# Side-chain swaps in a minibinder against a bacterial pyrophosphokinase

The target was 2-amino-4-hydroxy-6-hydroxymethyldihydropteridine pyrophosphokinase from Pseudomonadota.

Target sequence: MTTVYISLGSNLGKPLAQLQGAVRALDNLPSSTVTAVSSAWRSAAVGPGEQPDYLNGVVQLHTALAPRPLLDALQEIENQHGRERIVRWGARTLDLDILLYGQDQIADERLVIPHPRMTQRNFVLYPLLEVAPANLMLPGGEELGTLVGGCPPEDLEKTPFQLTPARWRGDDSRDRP

Starting binder sequence: QKLSKSQEFFIQEVKEWFEDTLEGFKKESPYDKSDLQLVLNVLAYYKENNELVYEELIKELFQ

Predicted starting complex, target first:
């Protein structure tokens, strides 16, 4: 089992529902369990034109999936949750990125871990601090608490919506009327 | 005072989450207590921390 951190982002369709659905889908991956989840965070969109705000979050996942099978599974979740709803040119309904895969360093054509832009993204670092300790060391030698302290929370707000893995139908013996 | 655009955005997202949760309850999947509790936690937070957002959220959820 490896501890993995995955970032979530959505700015189209129903962003809150997209994030919560993604957390549940991650918890249902084979040989995997969501062990912690951040709150939903609101961030301003970056890019061309005026785009809706993002909701972002981070999931801590314990998994036996190797990095490439995990990437394939994340892409399948994106396809199922994002592409068939309200999709417009230039925007995405759900983005899932592998931030960290234990202490591994991976750099190939399809997968770069640690995620190359995570150290400069407040909408990644601040939710990550909710599910990882401030003394977490990245493989490059950076400490999470130091990274967060050096990355101001401009255009970033923590919401009171706590994302959570689904326990419905698998673990709950109560029926509902 | 006036709601900011970011506050209006989040209020709308919570409203849509609540409506989808209730719709799922009526059709195929009875509501999950954890789904409803998420909305209740948001309301409790704003009741303590931002009455303007709380009042608007109550209005949107229970109109």
């Amino acid at each position: 089992m490896t501890t993995v951190y995955i970032s979530l982002g959505s700015n189209l369709g129903k962003p809150l529902a997209q994030l919560q659905g993604a957390v549940r889908a991650l918890d249902n991956l084979p040989s995997s369990t969501v062990t912690a989840v951040s709150s939903a965070w609101r961030s301003a969109a970056v890019g061309p034109g005026e785009q809706p705000d993002y909701l972002n979050g981070v999931v801590q996942l314990h998994t036996a999936l190797a990095p490439r099978p995990l990437l394939d599974a994340l892409q399948e979740i994106e396809n199922q949750h994002g592409r068939e709803r309200i999709v417009r040119w230039g925007a995405r309904t759900l983005d899932l990125d592998i931030l960290l895969y234990g202490q591994d360093q991976i750099a190939d054509e399809r997968l770069v871990i640690p995620h190359p832009r995570m150290t400069q993204r407040n909408f990644v670092l601040y939710p990550l601090l909710e599910v990882a300790p401030a003394n977490l060391m990245l493989p490059g030698g950076e400490e999470l608490g130091t990274l967060v302290g050096g990355c101001p929370p401009e255009d970033l707000e923590k919401t009171p919506f706590q994302l959570t893995p689904a326990r419905w139908r698998g673990d709950d013996s109560r029926d509902r009327p | 005072q006036k709601l900011s655009k970011s506050q209006e955005f989040f209020i709308q997202e919570v409203k849509e989450w609540f409506e989808d949760t209730l719709e799922g309850f009526k059709k195929e999947s009875p509501y999950d207590k954890s789904d409803l509790q998420l909305v209740l936690n948001v309301l409790a937070y704003y009741k303590e921390n931002n009455e303007l957002v709380y009042e608007e959220l109550i209005k949107e959820l229970f109109q």

Nothing was measured in the lab: all structures and outcomes were predicted by computer.

## 1. p.Tyr31Gln

The first mutant changed Tyr31, a residue in the binder's second helix with no consistent target contact. Predicted binding was weaker, so the starting design remained the template, the best design so far and the basis for the next mutant. The mutant could not be placed reliably on the target, and the contacts did not explain the loss.

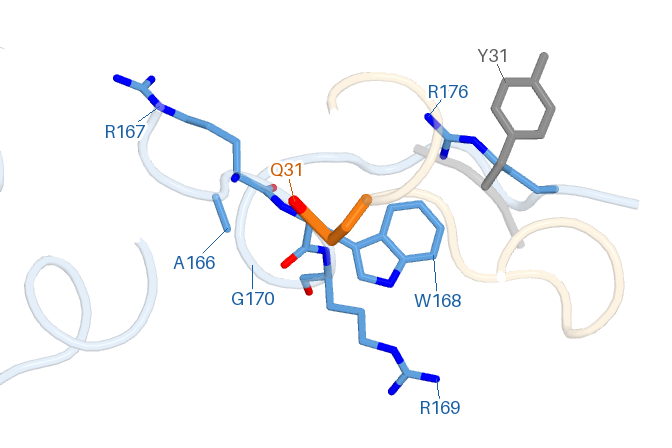
p.Tyr31Gln overlaid on the template's pose, with the old side chain in gray, the new one in orange and target residues, including Arg167 and Trp168, in blue. Throughout, dashed lines are the polar contacts of just the one model drawn; the text counts only contacts that most of the models share.

## 2. p.Ser6Trp + p.Val42Phe

Binder Ser6, in helix 1, lay against target Arg42, while binder Val42, in helix 2, rested on target Pro160 and Phe161. The pair of swaps weakened predicted binding and left the binder's position uncertain. Either large ring may have crowded a site that had held a small side chain.

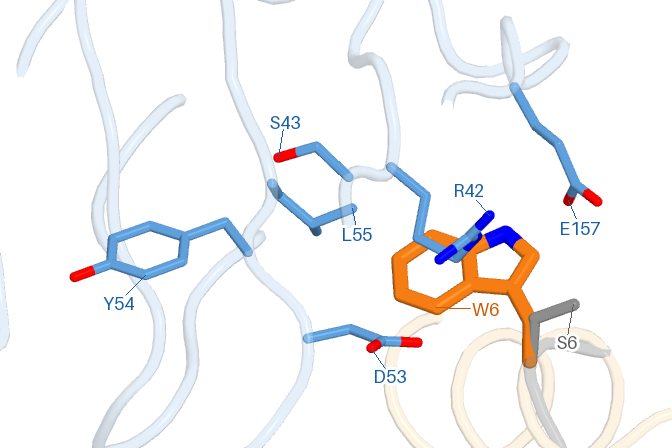
p.Ser6Trp overlaid on the template's pose, near target Arg42, Asp53 and Glu157.

## 3. p.Glu13Val

In helix 1, binder Glu13 touched target Pro15 and Leu16 and hydrogen-bonded to the Leu16 backbone. Predicted binding was stronger with valine, and this mutant became the template.

Val13 kept the packing against target Leu16 without the hydrogen bond. The binder shifted, bringing its Asp20 against target Lys14 and drawing its Leu38 away from target Thr164. A shorter, uncharged side chain probably suited this largely nonpolar patch better than a carboxylate, which is costly to remove from water.

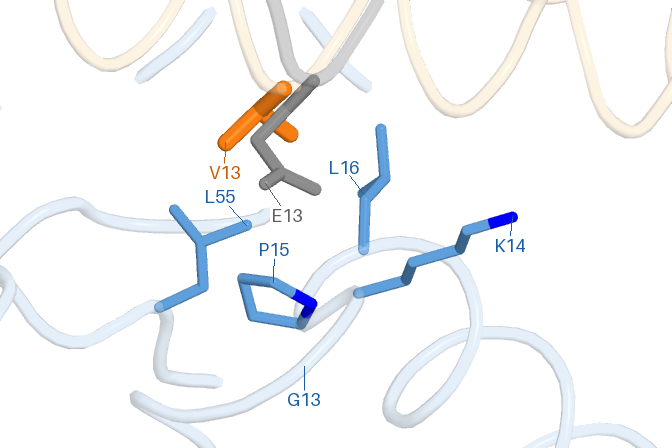
p.Glu13Val beside target Pro15, Leu16 and Leu55.

## 4. p.Lys33Tyr + p.Val42Ala

Both swaps fell in binder helix 2, where Lys33 had no regular partner and Val42 met target Pro160 and Phe161. The mutant was predicted to bind more weakly.

Tyr33 found no partner either, and Ala42 only grazed target Phe161. As the binder moved, its Phe10 traded target Pro160 for Arg42 and Glu157, and its Val13 gained a contact with target Phe161 while its Trp17 lost one. Reduced nonpolar bulk at position 42 was a plausible cause, although the swaps were not tested separately.

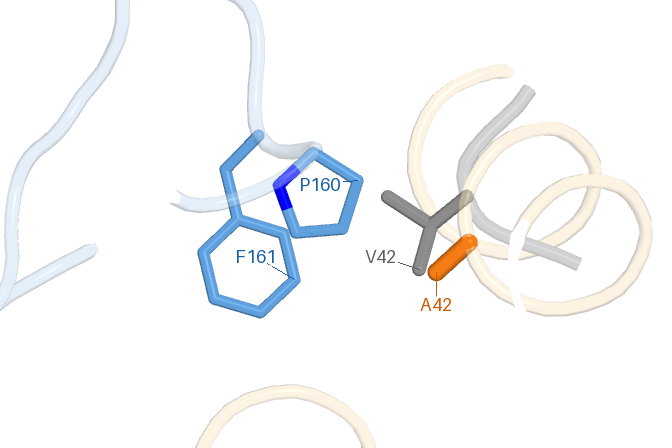
p.Val42Ala facing target Pro160 and Phe161.

## 5. p.Phe9His + p.Asp35Gln

Binder Phe9, in helix 1, covered target Arg42, Asp53 and Leu55, and binder Asp35, in helix 2, formed a salt bridge with target Arg24. Predicted binding became much weaker, and no dependable bound arrangement emerged. The more polar ring, the lost charge pair or both could have been responsible.

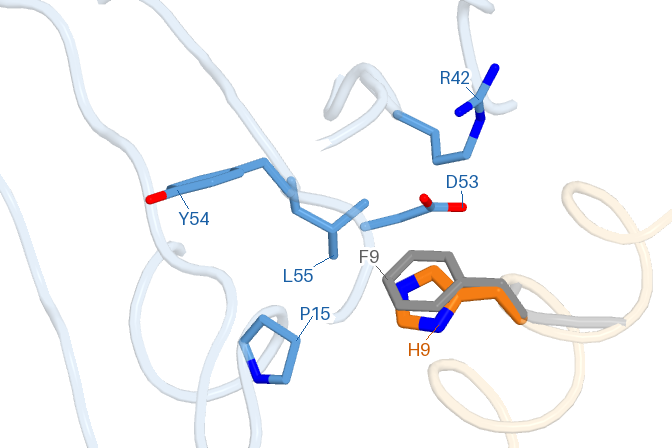
p.Phe9His superimposed on the template's pose, with target Arg42, Asp53 and Leu55.

## 6. p.Glu16Asp + p.Trp17Val

These swaps altered neighbours in binder helix 1. Glu16 brushed target Gly13, Lys14 and Pro15, whereas Trp17 sat against target Leu16, Ala17, Gln20 and Phe161. The result was far weaker predicted binding, with the docking too uncertain to assign new contacts. Valine probably could not span the surface that the indole ring had covered, though the shorter acid at position 16 may have contributed.

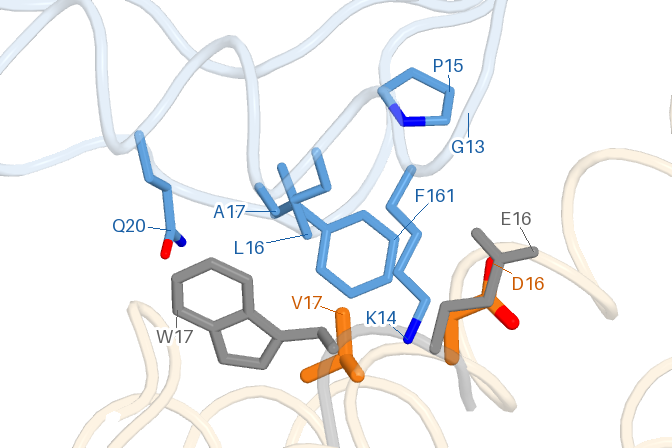
p.Glu16Asp + p.Trp17Val near target Lys14, Leu16, Gln20 and Phe161.

## 7. p.Phe9Asp + p.Trp17Ile

This mutant replaced two aromatic residues of binder helix 1: Phe9, beside target Arg42, Asp53 and Leu55, and Trp17, beside target Leu16, Ala17, Gln20 and Phe161. Binding was predicted to be much weaker, and the complex could not be modelled with confidence. Asp9 may have put a negative charge close to target Asp53, and isoleucine, although hydrophobic, lacks a broad ring face. Neither effect was isolated.

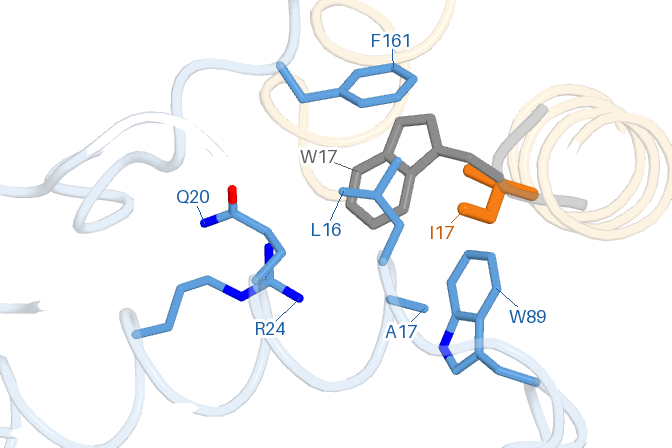
p.Trp17Ile with target Leu16, Ala17, Gln20 and Phe161.

## 8. p.Tyr45Met + p.Tyr46Leu

Tyr45 and Tyr46, in binder helix 2, both leaned on target Pro160. Replacing them together weakened predicted binding sharply and left no reliable placement. Aromatic rings often stack well against proline, and the two aliphatic side chains may have been unable to reproduce that fit.

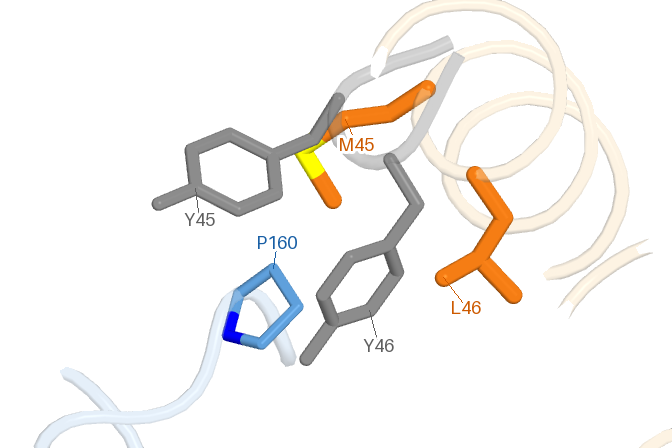
p.Tyr45Met + p.Tyr46Leu next to target Pro160.

## 9. p.Trp17Phe

Here binder Trp17 was changed alone, at its site against target Leu16, Ala17, Gln20 and Phe161. Predicted binding was much stronger, and Phe17 joined Val13 in the template.

Phenylalanine touched the same target residues, so the contacts alone did not account for the gain. Given the earlier valine and isoleucine mutants, a reasonable inference was that the site favored an aromatic ring and accommodated the smaller phenyl more easily than the indole.

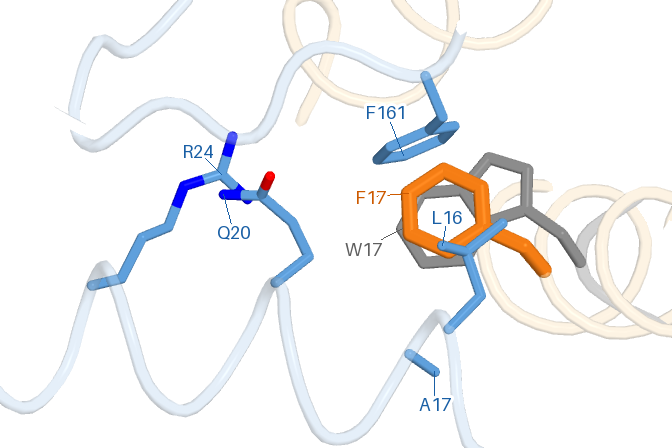
p.Trp17Phe among target Leu16, Ala17, Gln20 and Phe161.

## 10. p.Asp20Ala + p.Lys33Glu

In the updated template, binder Asp20 in helix 1 lay against target Lys14 and formed a salt bridge with it, and binder Lys33 rested on target Trp168. This mutant had far weaker predicted binding. Ala20 made only glancing contact with target Ala17, and Glu33 had no lasting partner. The loss could have come from removing the charge pair, from taking lysine away from the indole ring, or from both.

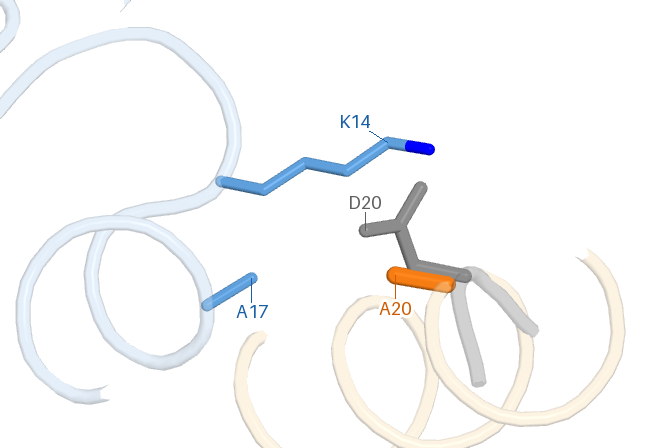
p.Asp20Ala near target Lys14 and Ala17.

## 11. p.Tyr31Trp + p.Tyr46Lys

Of these two binder tyrosines, Tyr31 just reached target Trp168 and Tyr46 lay against target Pro160. Predicted binding weakened greatly, and the binder had no well-defined position. This was another loss involving the ring at position 46, consistent with a role against the proline, but the bulkier Trp31 could also have interfered.

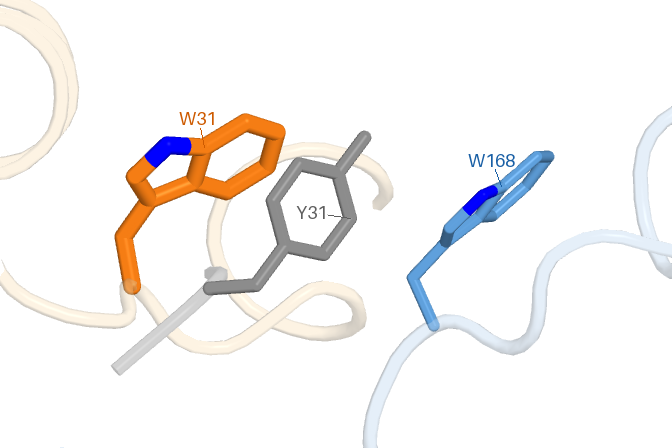
p.Tyr31Trp overlaid on the template's pose, beside target Trp168.

## 12. p.Val13Ile + p.Gln37Met

Binder Val13 now contacted target Pro15, Leu16 and Leu55, and binder Gln37, in helix 2, contacted target Trp168. Together the swaps gave weaker predicted binding. Met37 stayed on target Trp168, while Ile13 kept target Pro15 and Leu16 but exchanged Leu55 for Phe161. The larger side chain may have fitted less well at position 13, although an effect of Met37 could not be excluded.

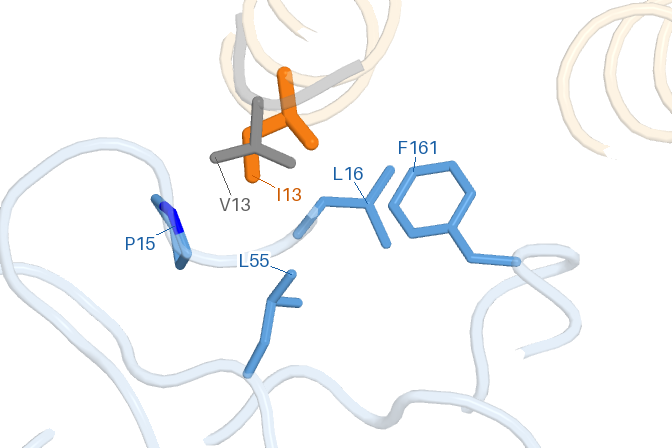
p.Val13Ile with target Pro15, Leu16, Leu55 and Phe161.

## 13. p.Leu38Phe

Leu38, in binder helix 2, nestled against target Gln20, Phe161 and Thr164. With phenylalanine there, predicted binding was much weaker. The ring retained target Phe161 but met Leu16 and Gln162 in place of Gln20 and Thr164. It was probably too broad and rigid for the space that leucine had occupied.

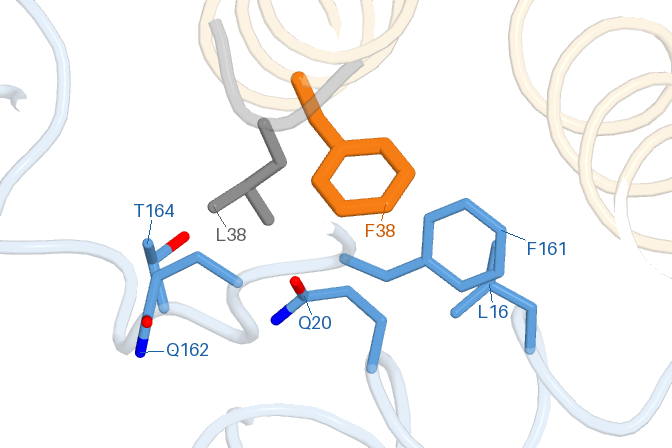
p.Leu38Phe among target Leu16, Gln20, Phe161, Gln162 and Thr164.

## 14. p.Val13Asn + p.Asp32Ala

Binder Val13 sat on target Pro15, Leu16 and Leu55, while Asp32 in binder helix 2 made no consistent contact. The swaps strengthened predicted binding, and both were carried into the template alongside Phe17.

Asn13 preserved valine's packing and regained the hydrogen bond to the target Leu16 backbone. Binder Phe9 also picked up target Tyr54, whereas Ala32 still had no partner. A short, neutral amide may have supplied glutamate's hydrogen bond without the cost of its charge. Alanine could also have helped by stabilizing the helix, so neither swap could be credited alone.

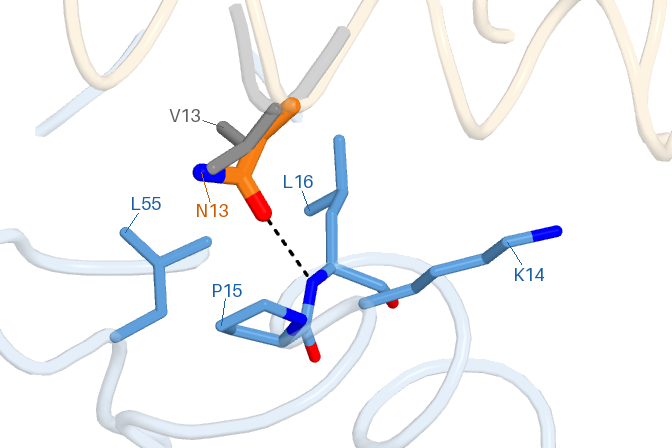
p.Val13Asn beside target Pro15, Leu16 and Leu55.

## 15. p.Ser6Gln

Binder Ser6 touched target Arg42 and hydrogen-bonded to target Glu157. Predicted binding was essentially unchanged, and the template kept serine. Gln6 lay against both target residues without the hydrogen bond, suggesting that this position could accept a longer, flexible polar side chain.

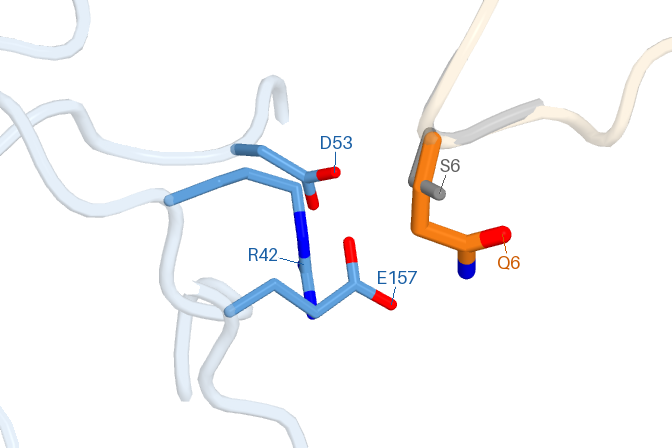
p.Ser6Gln near target Arg42, Asp53 and Glu157.

## 16. p.Val42Tyr

This single swap replaced binder Val42, still seated on target Pro160 and Phe161. Weaker predicted binding followed.

Tyr42 reached target Leu16 and Phe161 and hydrogen-bonded to the target Gln162 backbone, but left Pro160. Binder Phe10 likewise left target Pro160 for Arg42 and Glu157, and binder Val14 gained target Phe161. Meanwhile, binder Phe9 and Asn13 lost target Tyr54 and Leu55, respectively. The new contacts apparently did not repay the disturbance to the existing packing.

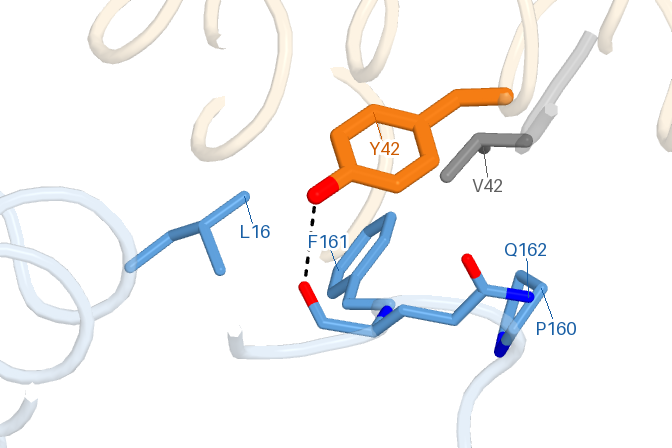
p.Val42Tyr with target Leu16, Pro160, Phe161 and Gln162.

## 17. p.Val42Pro

The same binder valine, against target Pro160 and Phe161, was next changed to proline. The mutant was predicted to bind more weakly than the template. Pro42 kept both partners, and binder Ser6 gained a hydrogen bond to target Arg42, so the contacts did not explain the result. Proline lacks a backbone amide hydrogen and may have strained helix 2.

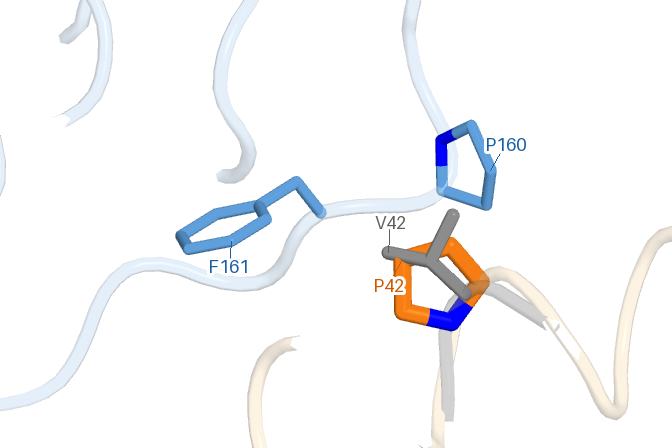
p.Val42Pro facing target Pro160 and Phe161.

## 18. p.Ser34Thr

Ser34, in binder helix 2, hydrogen-bonded to target Arg24 and to the backbone of target Ala166. Threonine made predicted binding far weaker. It formed neither bond and only skimmed target Arg24. Although the hydroxyl remained, the added methyl group probably kept it from adopting the same geometry.

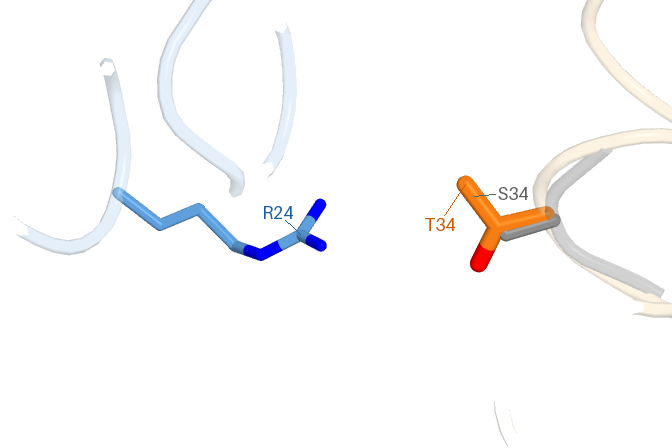
p.Ser34Thr beside target Arg24, with the template binder overlaid on the mutant's pose.

## 19. p.Glu16Asp + p.Leu38Gln

Binder Glu16 lay along target Lys14, and binder Leu38 met target Gln20, Phe161 and Thr164. Predicted binding stayed about level, and neither swap was retained.

Asp16 still touched target Lys14. Gln38 kept target Phe161 and Thr164 and hydrogen-bonded to target Gln20 and the Gln162 backbone, while binder Ser34 lost its bond to target Arg24. These gains and losses may have cancelled. The tolerance of Asp16 here also suggested that Val17 had been the main liability in mutant 6.

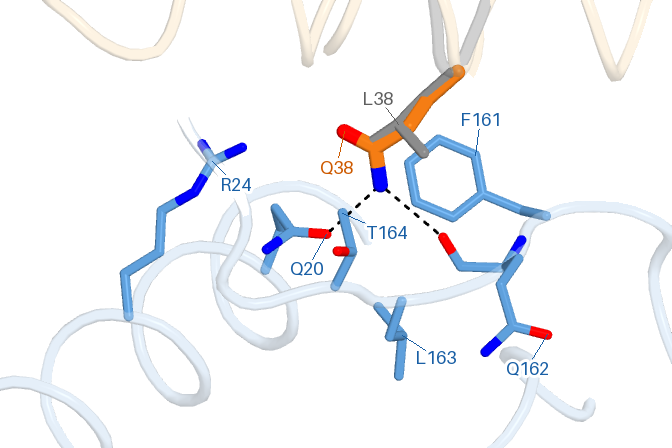
p.Leu38Gln among target Gln20, Arg24, Phe161, Gln162 and Thr164.

## Final design and target preferences

The best design was mutant 14, which differed from the start by p.Glu13Asn + p.Trp17Phe + p.Asp32Ala. Its predicted binding was much stronger than that of the starting design, and its interface was modelled with confidence.

Final binder sequence: QKLSKSQEFFIQNVKEFFEDTLEGFKKESPYAKSDLQLVLNVLAYYKENNELVYEELIKELFQ

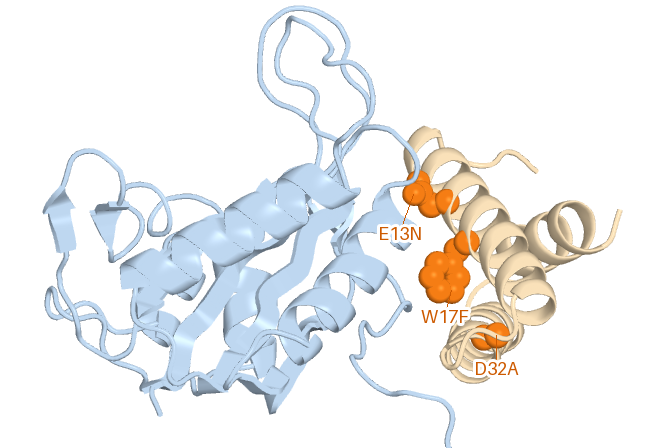
The final complex, with the target in pale blue, the binder in pale orange and the side chains changed from the start as orange spheres.

On binder helix 1, the predictions favored phenylalanine at position 17, against target Leu16, Ala17, Gln20 and Phe161. At position 13 they favored a compact, neutral residue, with the best design's asparagine also bonding to the target Leu16 backbone. Binder Phe9 covered target Arg42 and Asp53 to Leu55, and binder Phe10, which was never varied, covered target Thr159 to Phe161.

On helix 2, they favored serine at position 34 for its hydrogen bonds, leucine or possibly glutamine at 38, and valine at 42. Support for the tyrosines at 45 and 46 against target Pro160 came only from paired swaps. The same held for binder Phe9 and for the salt bridges from binder Asp20 and Asp35 to target Lys14 and Arg24.

The predictions argued against glutamate at binder position 13, threonine at 34, aromatic rings at 38 or 42, and proline at 42. Less directly, they also argued against aliphatic residues at 17 and polar ones at 9. Overall, they favored side chains matched to each site in size and shape over added bulk or extra contacts.